Fitting a nanobody to a Clostridium phosphopantetheine-protein transferase

How can one binder satisfy a surface where oily side chains lie beside charges of both signs? Covering a nonpolar patch is generally favorable, but stripping water from a nearby charge is costly unless a partner takes its place. This site on the Clostridium phosphopantetheine-protein transferase poses that problem to a nanobody. Every structure and outcome here is computed, with no affinity measurement behind it.

Target sequence: MKLYALKITQNIPQPLFNNLLSFLSEEKQKKINKFIKKEDADRSLIGDILIREALLCDFQIRNIKFNYNAYGKPYLINDPHIFFNISHSGDWVVCAINDCEIGIDIEKVDRFDLDIAKHFFSEKEYFNLIKIAPLKRIEHFYDLWTLKESYIKAYGMGLNLDLRSFSIEIHKNKFILQTKNDFTNCFFKQFDIDKNYKLSVCTIQDSFPREIILKNLYSLNLLEQIKT

Starting nanobody: EVQLVESGGGLVQAGGSLRLSCAASGFTFKYNMMGWYRQAPGKQRVVVASINAFDVTYYSNSVKGRFTISRDNAKNTVYLQMNSLKPEDTAVYYCAKLDRPPAHEDDTEDAYWGQGTQVTVSS

Predicted starting complex, target first:
């Protein structure tokens, strides 16, 4: 398993944006050009770029073609033994590459609504959340949220899986999945990438890297291909 | 390509009703979470209601008991039935395809939007 992250500290200048956009499929380019907010377009672009960069640098894969499962999870057409997953929130874009099912989720720690938490957490998870002191609930919400999203993404069903149909018990650094779903033998790890974010990874093997590989937007190996 | 086309907006008297429709294309509609958001002049766009692939619904506190979100997977369409309309409901209403559930009412990150439809509620 390899984990990669890129922080977007400012809006991507239009010349660089257009150059990077040209690496993407025509369909993905059209999706990105429909975003109203520049920040949403930038995150979506860098989500695709980061996985292409990682596959080029660490897997020597140049002919990258994506397809999507029935639930919208992307996969590699030419390299089906390579699993990957992408997430972005706020300033961060992250991706994971693995030899088996993988889900990654990053969320900016921000406010949350208890009524929204009640809709997406199991009853047990919701009751445990409201027992926590108000100042600590925000962190617990995003711990649980990213864990649950990483599970869904590893399963590959997207939001076609009822988030209330399973529970994740948090015991310090140990995570216990409680589910009736067919995807049962999962392992989780949280990574501390930024104090304002929560980052969770789910897979079917208890094997996680110690560190995340940080990439810089202006030093990507993909940019060497543009200079010619 | 994701396309969302809202219709059914207009002018209505306070206490009246409207039904908004959103025709969706470019993705597998039945597997996706859909939402209705609104933006009043000078304010942020906020979630009004959402519905997931299992017909689990969320409503903001300002519309609970008055608005109903529903979906028709055969027509690739999401609806917002708005009853007992108030002047405070005056806004542009946006259909959204949601790649993740919003964590709070102002959470608009990574949403795909329609062009919007104006709803005006006169006193």
């Amino acid at each position: 398993m390899k984990l990669y992250a890129l922080k977007i500290t400012q809006n991507i200048p239009q010349p660089l944006f257009n150059n990077l956009l040209s690496f993407l499929s025509e369909e993905k380019q059209k999706k990105i050009n429909k975003f109203i907010k520049k920040e949403d377009a930038d995150r979506s672009l860098i989500g695709d770029i980061l996985i292409r960069e990682a596959l080029l640098c660490d897997f020597q894969i140049r002919n990258i073609k994506f397809n999507y499962n029935a639930y919208g999870k992307p996969y590699l057409i030419n390299d089906p033994h390579i699993f990957f997953n992408i997430s972005h929130s706020g300033d961060w874009v992250v991706c994971a590459i693995n030899d088996c099912e993988i889900g990654i989720d990053i969320e900016k720690v921000d406010r949350f609504d208890l009524d929204i938490a009640k809709h997406f957490f199991s009853e047990k998870e919701y009751f445990n959340l409201i027992k926590i002191a108000p100042l600590k609930r925000i962190e617990h919400f995003y711990d649980l949220w990213t864990l649950k999203e990483s599970y869904i993404k590893a399963y590959g069903m997207g939001l076609n899986l009822d988030l209330r149909s399973f529970s994740i018990e948090i015991h310090k650094n140990k995570f216990i999945l409680q589910t009736k779903n067919d995807f049962t033998n999962c392992f989780f790890k949280q990574f501390d990438i930024d104090k304002n974010y929560k980052l969770s990874v789910c897979t079917i093997q208890d094997s996680f890297p110690r560190e995340i590989i940080l990439k810089n937007l202006y030093s990507l190996n993909l940019l060497e291909q543009i200079k010619t | 390509e994701v396309q969302l086309v809202e219709s059914g907006g207009g002018l209505v008297q306070a206490g009246g009703s409207l039904r908004l429709s959103c025709a969706a294309s470019g993705f597998t509609f039945k597997y996706n979470m859909m939402g209705w958001y609104r933006q009043a002049p000078g304010k942020q766009r906020v979630v009004v209601a959402s519905i997931n692939a299992f017909d689990v619904t969320y409503y903001s506190n300002s519309v609970k008991g008055r608005f109903t979100i529903s979906r028709d997977n055969a027509k690739n369409t999401v609806y917002l039935q708005m009853n007992s309309l108030k002047p405070e409901d005056t806004a542009v209403y946006y259909c959204a395809k949601l790649d993740r559930p919003p964590a709070h009412e102002d959470d608009t990150e990574d949403a795909y939007w329609g062009q919007g439809t104006q709803v005006t509620v006169s006193s």

Numbering runs sequentially along each chain and follows no antibody scheme. The nanobody's binding loops are CDR1, CDR2 and CDR3. Each trial is built on and compared with the reference, the best design so far.

What happens with A to G at position 53 in CDR2 and T to V at position 108 in CDR3?

Prediction: The modelled interface is essentially unchanged. Without its methyl group, position 53 only grazes target N160, and valine lacks the hydroxyl for threonine's hydrogen bond to target K37. Neither contact appears decisive, and the starting design remains the reference.

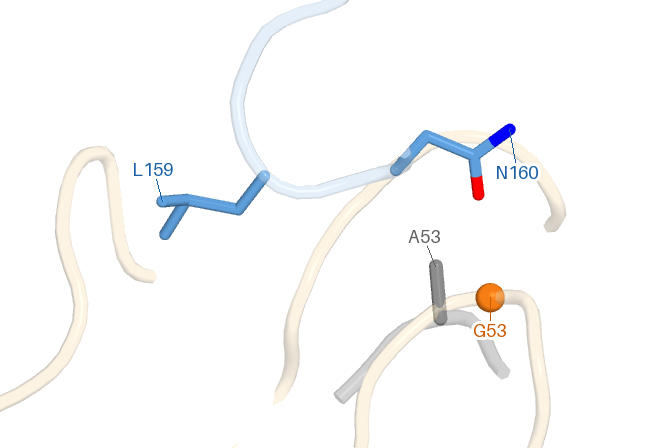
A to G at position 53 beside target L159 and N160, with the old side chain gray, the new one orange and target residues blue. These views use one predicted model apiece and draw its polar contacts as dashes; some don't hold up in repeat predictions, and the text doesn't count them.

What about Y to R at position 31 in CDR1, together with Y to F at position 58 in CDR2?

Prediction: The modelled interface holds level, so the reference stays. Arginine keeps tyrosine's packing against target A70, Y71 and N160 and adds hydrogen bonds, without evident benefit. Phenylalanine covers target D115, I116 and H119 as tyrosine does, suggesting that the hydroxyl at 58 contributes little.

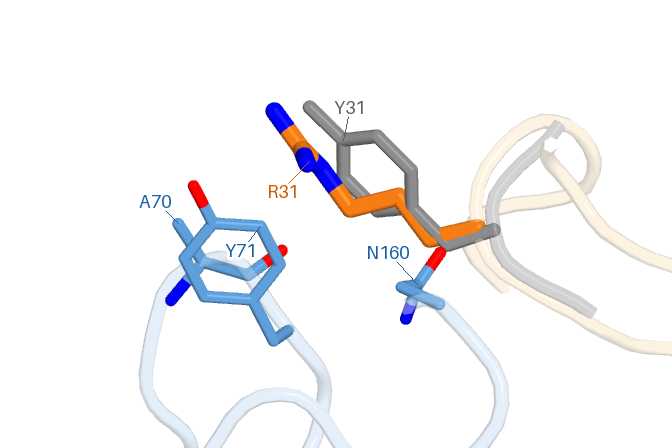
Y to R at position 31, with target A70, Y71 and N160.

How does CDR3 respond to R to Y at position 100 and E to W at position 109?

Prediction: The modelled interface deteriorates severely, and both changes are dropped. In the reference, binder R100 forms a salt bridge with target E107, and binder E109 with target R43. Neutral aromatic rings cannot replace those charge pairs, a plausible cause, but the variant cannot be placed reliably enough to read its contacts.

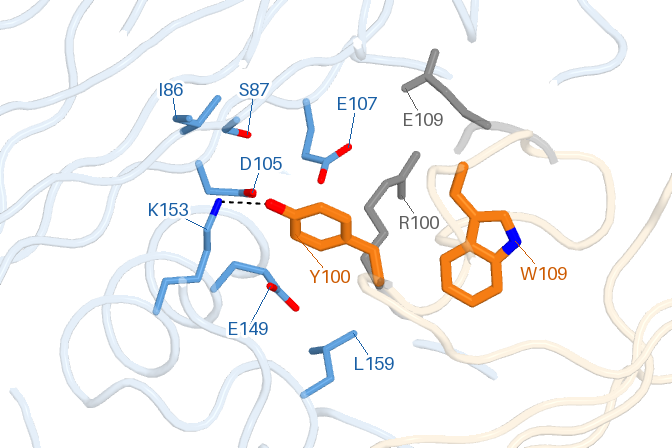
R to Y at position 100 and E to W at position 109, with target residues including S87, D105, E107 and E149.

What does P to V at position 101 in CDR3 do alone?

Prediction: There is no appreciable shift in the modelled interface, and proline stays. Valine rests against the same nonpolar target residues, F120, W145 and L159. The proline ring thus seems dispensable when a hydrocarbon side chain of similar size replaces it.

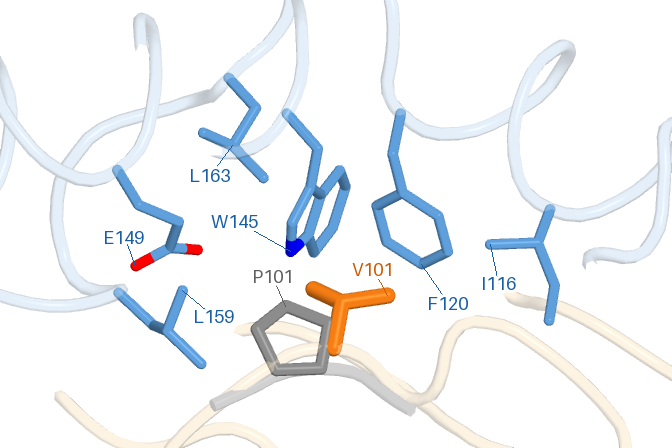
P to V at position 101, with target residues including F120, W145 and L159.

What follows from Y to L at position 58 and P to I at position 101?

Prediction: The modelled interface improves greatly, and this variant becomes the reference. Leucine keeps target D115 and H119 while trading I116 for F120, and isoleucine retains proline's partners, target F120, W145 and L159. Binder V56 also gains contact with F120, and framework R45 with target I36. A snugger nonpolar fit around F120 is a reasonable inference, though the credit cannot be divided between the changes.

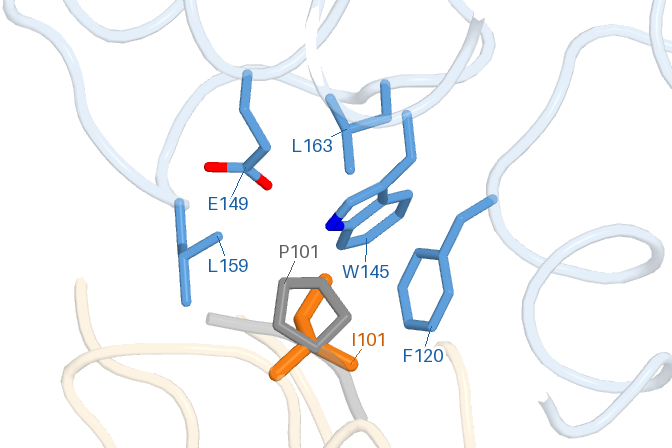
P to I at position 101, with target residues including F120, W145, L159 and L163.

Where do D to Y at position 106 and E to D at position 109, both in CDR3, lead?

Prediction: The modelled interface deteriorates, leaving the reference in place. Tyrosine lies against target R111 but gives up aspartate's salt bridge to it. The shorter acid at 109 still pairs with target R43 and adds K37, yet loses its hydrogen bond and packing with target H88. Either loss could be responsible.

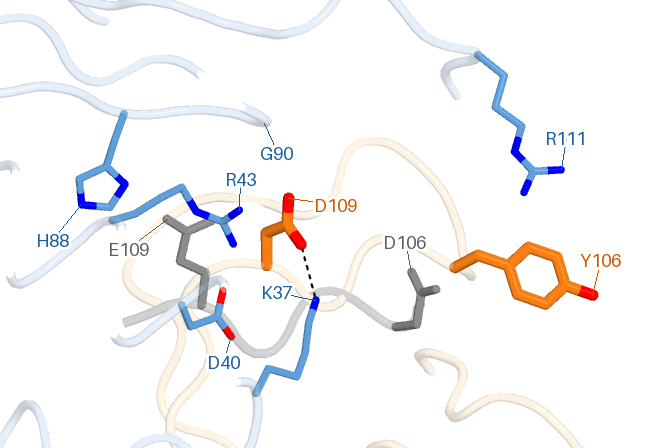
D to Y at position 106 and E to D at position 109, with target residues including K37, R43, H88 and R111.

What is the effect of N to S at position 52 in CDR2?

Prediction: The modelled interface improves, and serine enters the reference. Asparagine scarcely reaches target F120, whereas serine settles against it, perhaps because a smaller side chain lets the loop approach. Elsewhere, binder Y112 gains a hydrogen bond to target K31. Here the gain belongs to a single change.

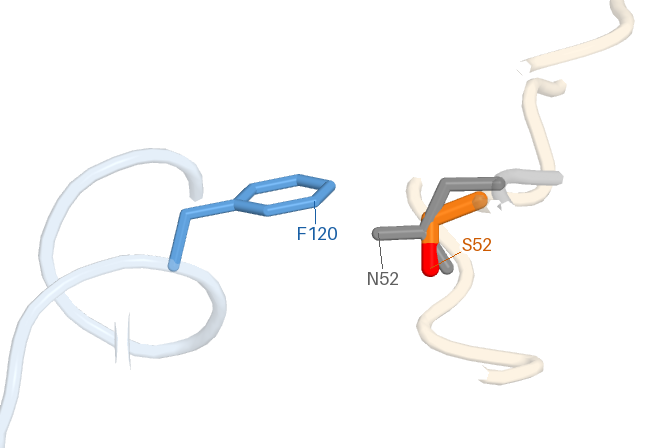
N to S at position 52, beside target F120.

How does the design fare with F to Y at position 54 in CDR2 and D to Y at position 110 in CDR3?

Prediction: Together they improve the modelled interface, and both are carried forward. Binder Y54 keeps the ring's contacts with target N160, L161 and D162 and adds a hydrogen bond to the N160 backbone. Binder Y110 packs and hydrogen bonds with target H88, which aspartate only brushes. Binder R100 also gains a salt bridge to target D105. Either tyrosine may help by offering a ring and a hydroxyl together.

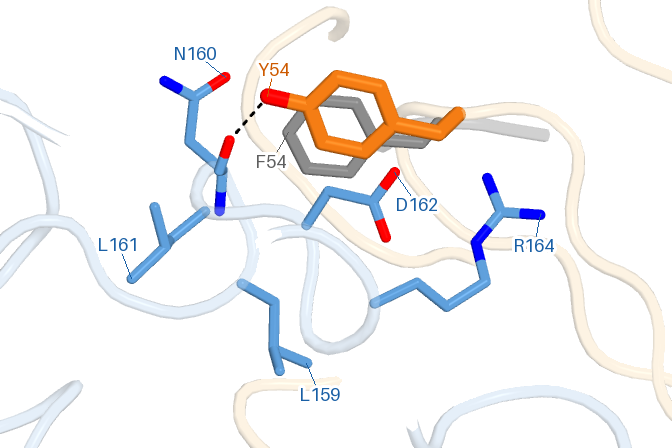
F to Y at position 54, with target residues including N160, L161 and D162.

What comes of M to D at position 33 in CDR1 and P to L at position 102 in CDR3?

Prediction: A large deterioration of the modelled interface rules the pair out. Methionine leans on target L159, while aspartate finds no lasting partner. Leucine, like proline, hardly meets target I116, but neighboring binder I101 loses contact with target I116 and W145. A charge beside a nonpolar surface, a reshaped CDR3, or both could explain this.

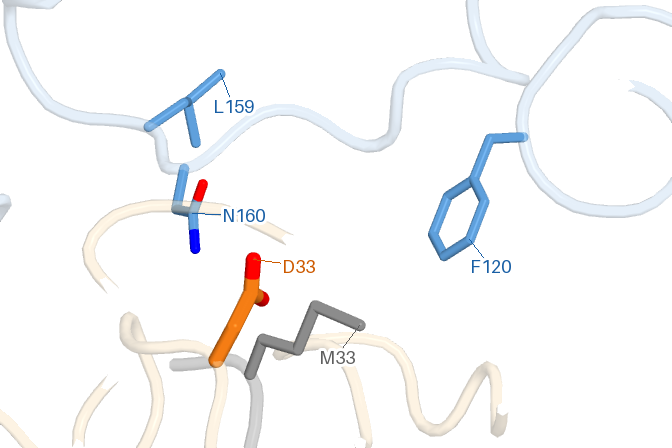
M to D at position 33, with target F120, L159 and N160.

What if S to L at position 52 is combined with T to W at position 108?

Prediction: The modelled interface deteriorates sharply, and neither change is kept. Leucine still touches target F120, and tryptophan remains as peripheral as threonine. However, binder Y54 loses its packing and hydrogen bond with target N160 and meets F120 instead. Extra bulk at 52 may displace CDR2, although a contribution from tryptophan cannot be excluded.

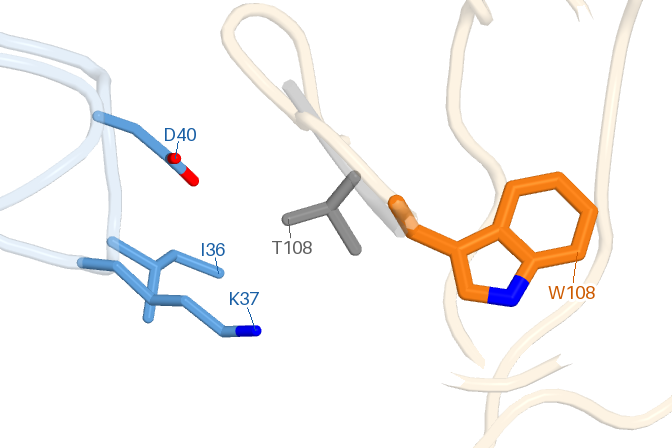
T to W at position 108, with target I36, K37 and D40.

How do Y to V at position 31 and E to N at position 109 compare with the reference?

Prediction: They make the modelled interface deteriorate, so the reference stands. Valine still contacts target Y71 and N160, but the backbone hydrogen bond to N160 disappears. Asparagine hydrogen bonds to target H88 yet, being neutral, cannot keep glutamate's salt bridge to target R43. Both losses may count.

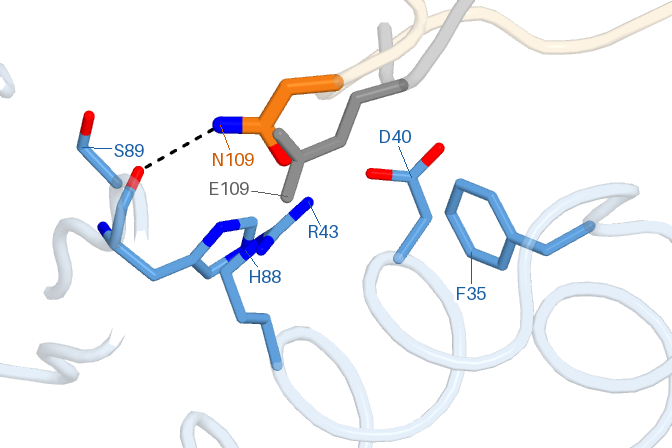
E to N at position 109, with target residues including D40, R43 and H88.

And what of Y to L at position 54 with E to Y at position 109?

Prediction: The modelled interface deteriorates, and the pair is set aside. Leucine retains target D162 but lets go of N160 and L161. Tyrosine at 109 spreads over target F35, D40, S44 and H88, at the price of the R43 salt bridge. The added packing apparently fails to offset the combined losses.

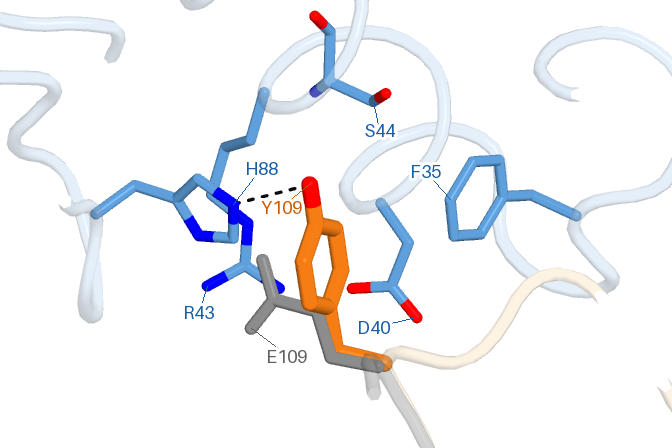
E to Y at position 109, with target F35, D40, R43, S44 and H88.

What results from Y to N at position 54 and I to F at position 101?

Prediction: The reference stays, because the modelled interface deteriorates greatly. Asparagine preserves the hydrogen bond to the target N160 backbone but none of the ring's packing. Phenylalanine keeps target F120 and W145 while exchanging I116 for L163. The cause may be too little surface at 54, an awkward shape at 101, or both.

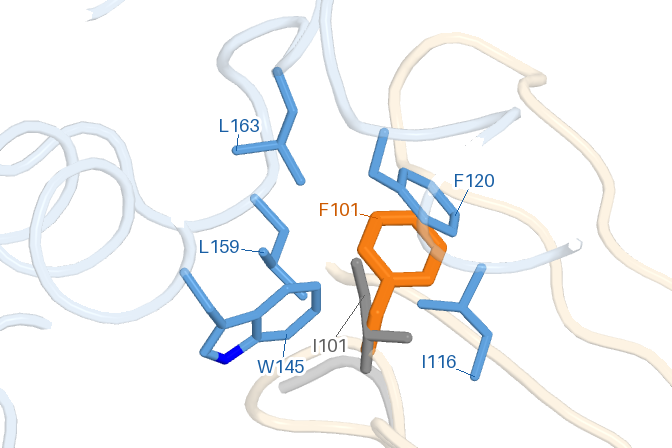
I to F at position 101, with target residues including I116, F120, W145 and L163.

What does T to Y at position 57 in CDR2 bring?

Prediction: The modelled interface stays much the same, and threonine is retained. Both residues make only glancing contact with target H119. The side chain probably points away from the target, leaving a larger ring little to do.

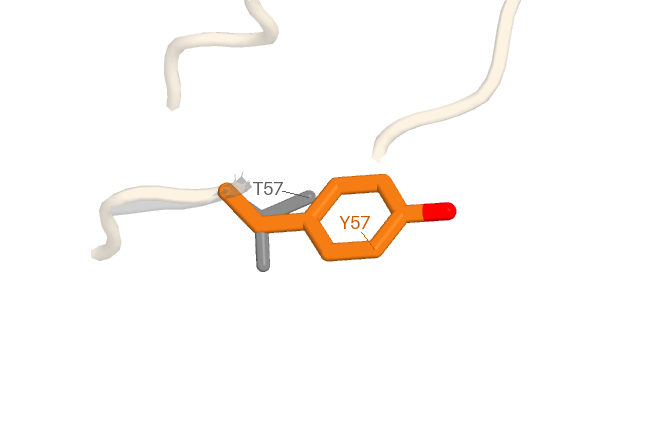
T to Y at position 57, with no target residue near enough to be drawn.

How do L to F at position 58 and I to V at position 101 play out?

Prediction: The modelled interface deteriorates steeply, and both changes are discarded. Phenylalanine trades target H119 for D113, valine loses target I116, and binder S52 parts from target F120. These modest shifts do not fully explain so large a drop. Still, both residues earlier perform about like the starting ones, so this pair plausibly surrenders the gain made with L58 and I101.

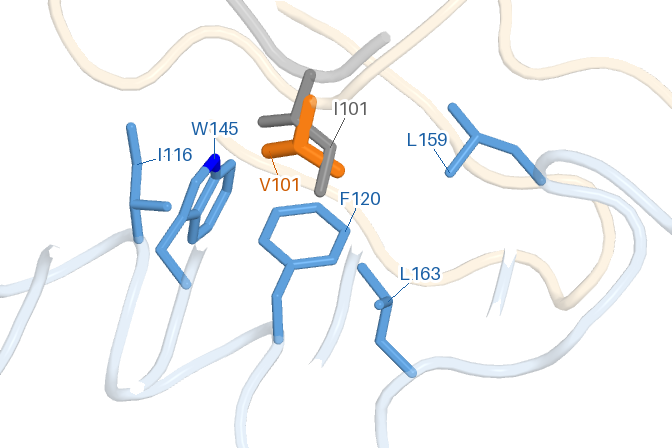
I to V at position 101, with target residues including I116, F120 and W145.

What happens with I to K at position 101 and Y to E at position 112, both in CDR3?

Prediction: The modelled interface deteriorates heavily, and the reference is kept. Where isoleucine nestles against target I116, F120 and W145, lysine only skims I116 and W145, as might be expected of a charge facing a nonpolar patch. Glutamate loses tyrosine's hydrogen bond and packing with target K31, despite their opposite charges. The two costs cannot be separated.

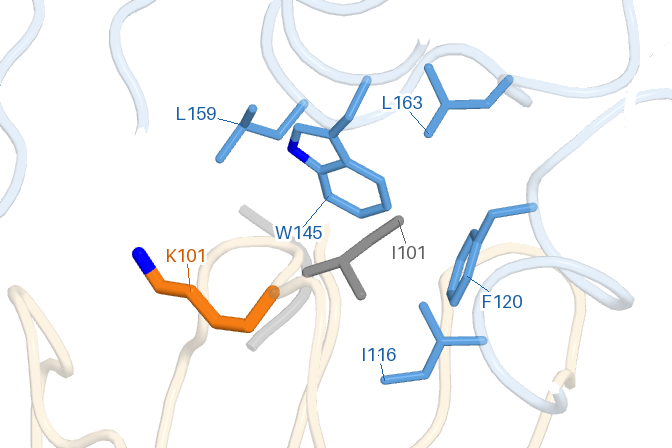
I to K at position 101, with target residues including I116, F120 and W145.

The best design overall carries S52, Y54, L58, I101 and Y110 from the fifth, seventh and eighth trials. Its modelled interface is confidently placed and greatly improved over the start.

Final nanobody: EVQLVESGGGLVQAGGSLRLSCAASGFTFKYNMMGWYRQAPGKQRVVVASISAYDVTLYSNSVKGRFTISRDNAKNTVYLQMNSLKPEDTAVYYCAKLDRIPAHEDDTEYAYWGQGTQVTVSS

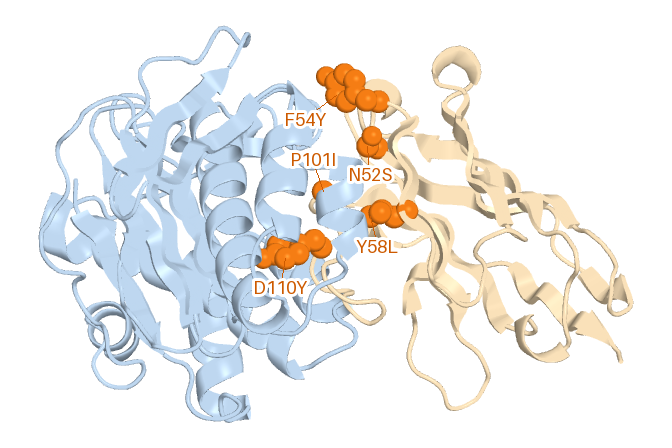
The whole final complex, with the target pale blue, the binder pale orange and side chains that differ from the start as orange spheres.

What, then, does this target want from a binder? The predictions favor closely fitted aliphatic side chains, binder L58 and I101, on the patch formed by target I116, F120 and W145, with a small serine at 52 and binder M33 against target L159. Around that core they favor tyrosines that both pack and hydrogen bond: binder Y54 at target N160, Y110 at target H88 and Y112 at target K31. They also favor keeping binder R100 against target D105, E107 and E149, and a glutamate at 109 that reaches both target R43 and H88.

The predictions weigh against charge at binder positions 33 and 101, bulk at 52, loss of the ring at 54 and broken salt bridges, and they caution against treating nonpolar residues at 58 and 101 as interchangeable. Because most changes come in pairs, these preferences remain inferences, with serine at 52 the only gain shown in isolation.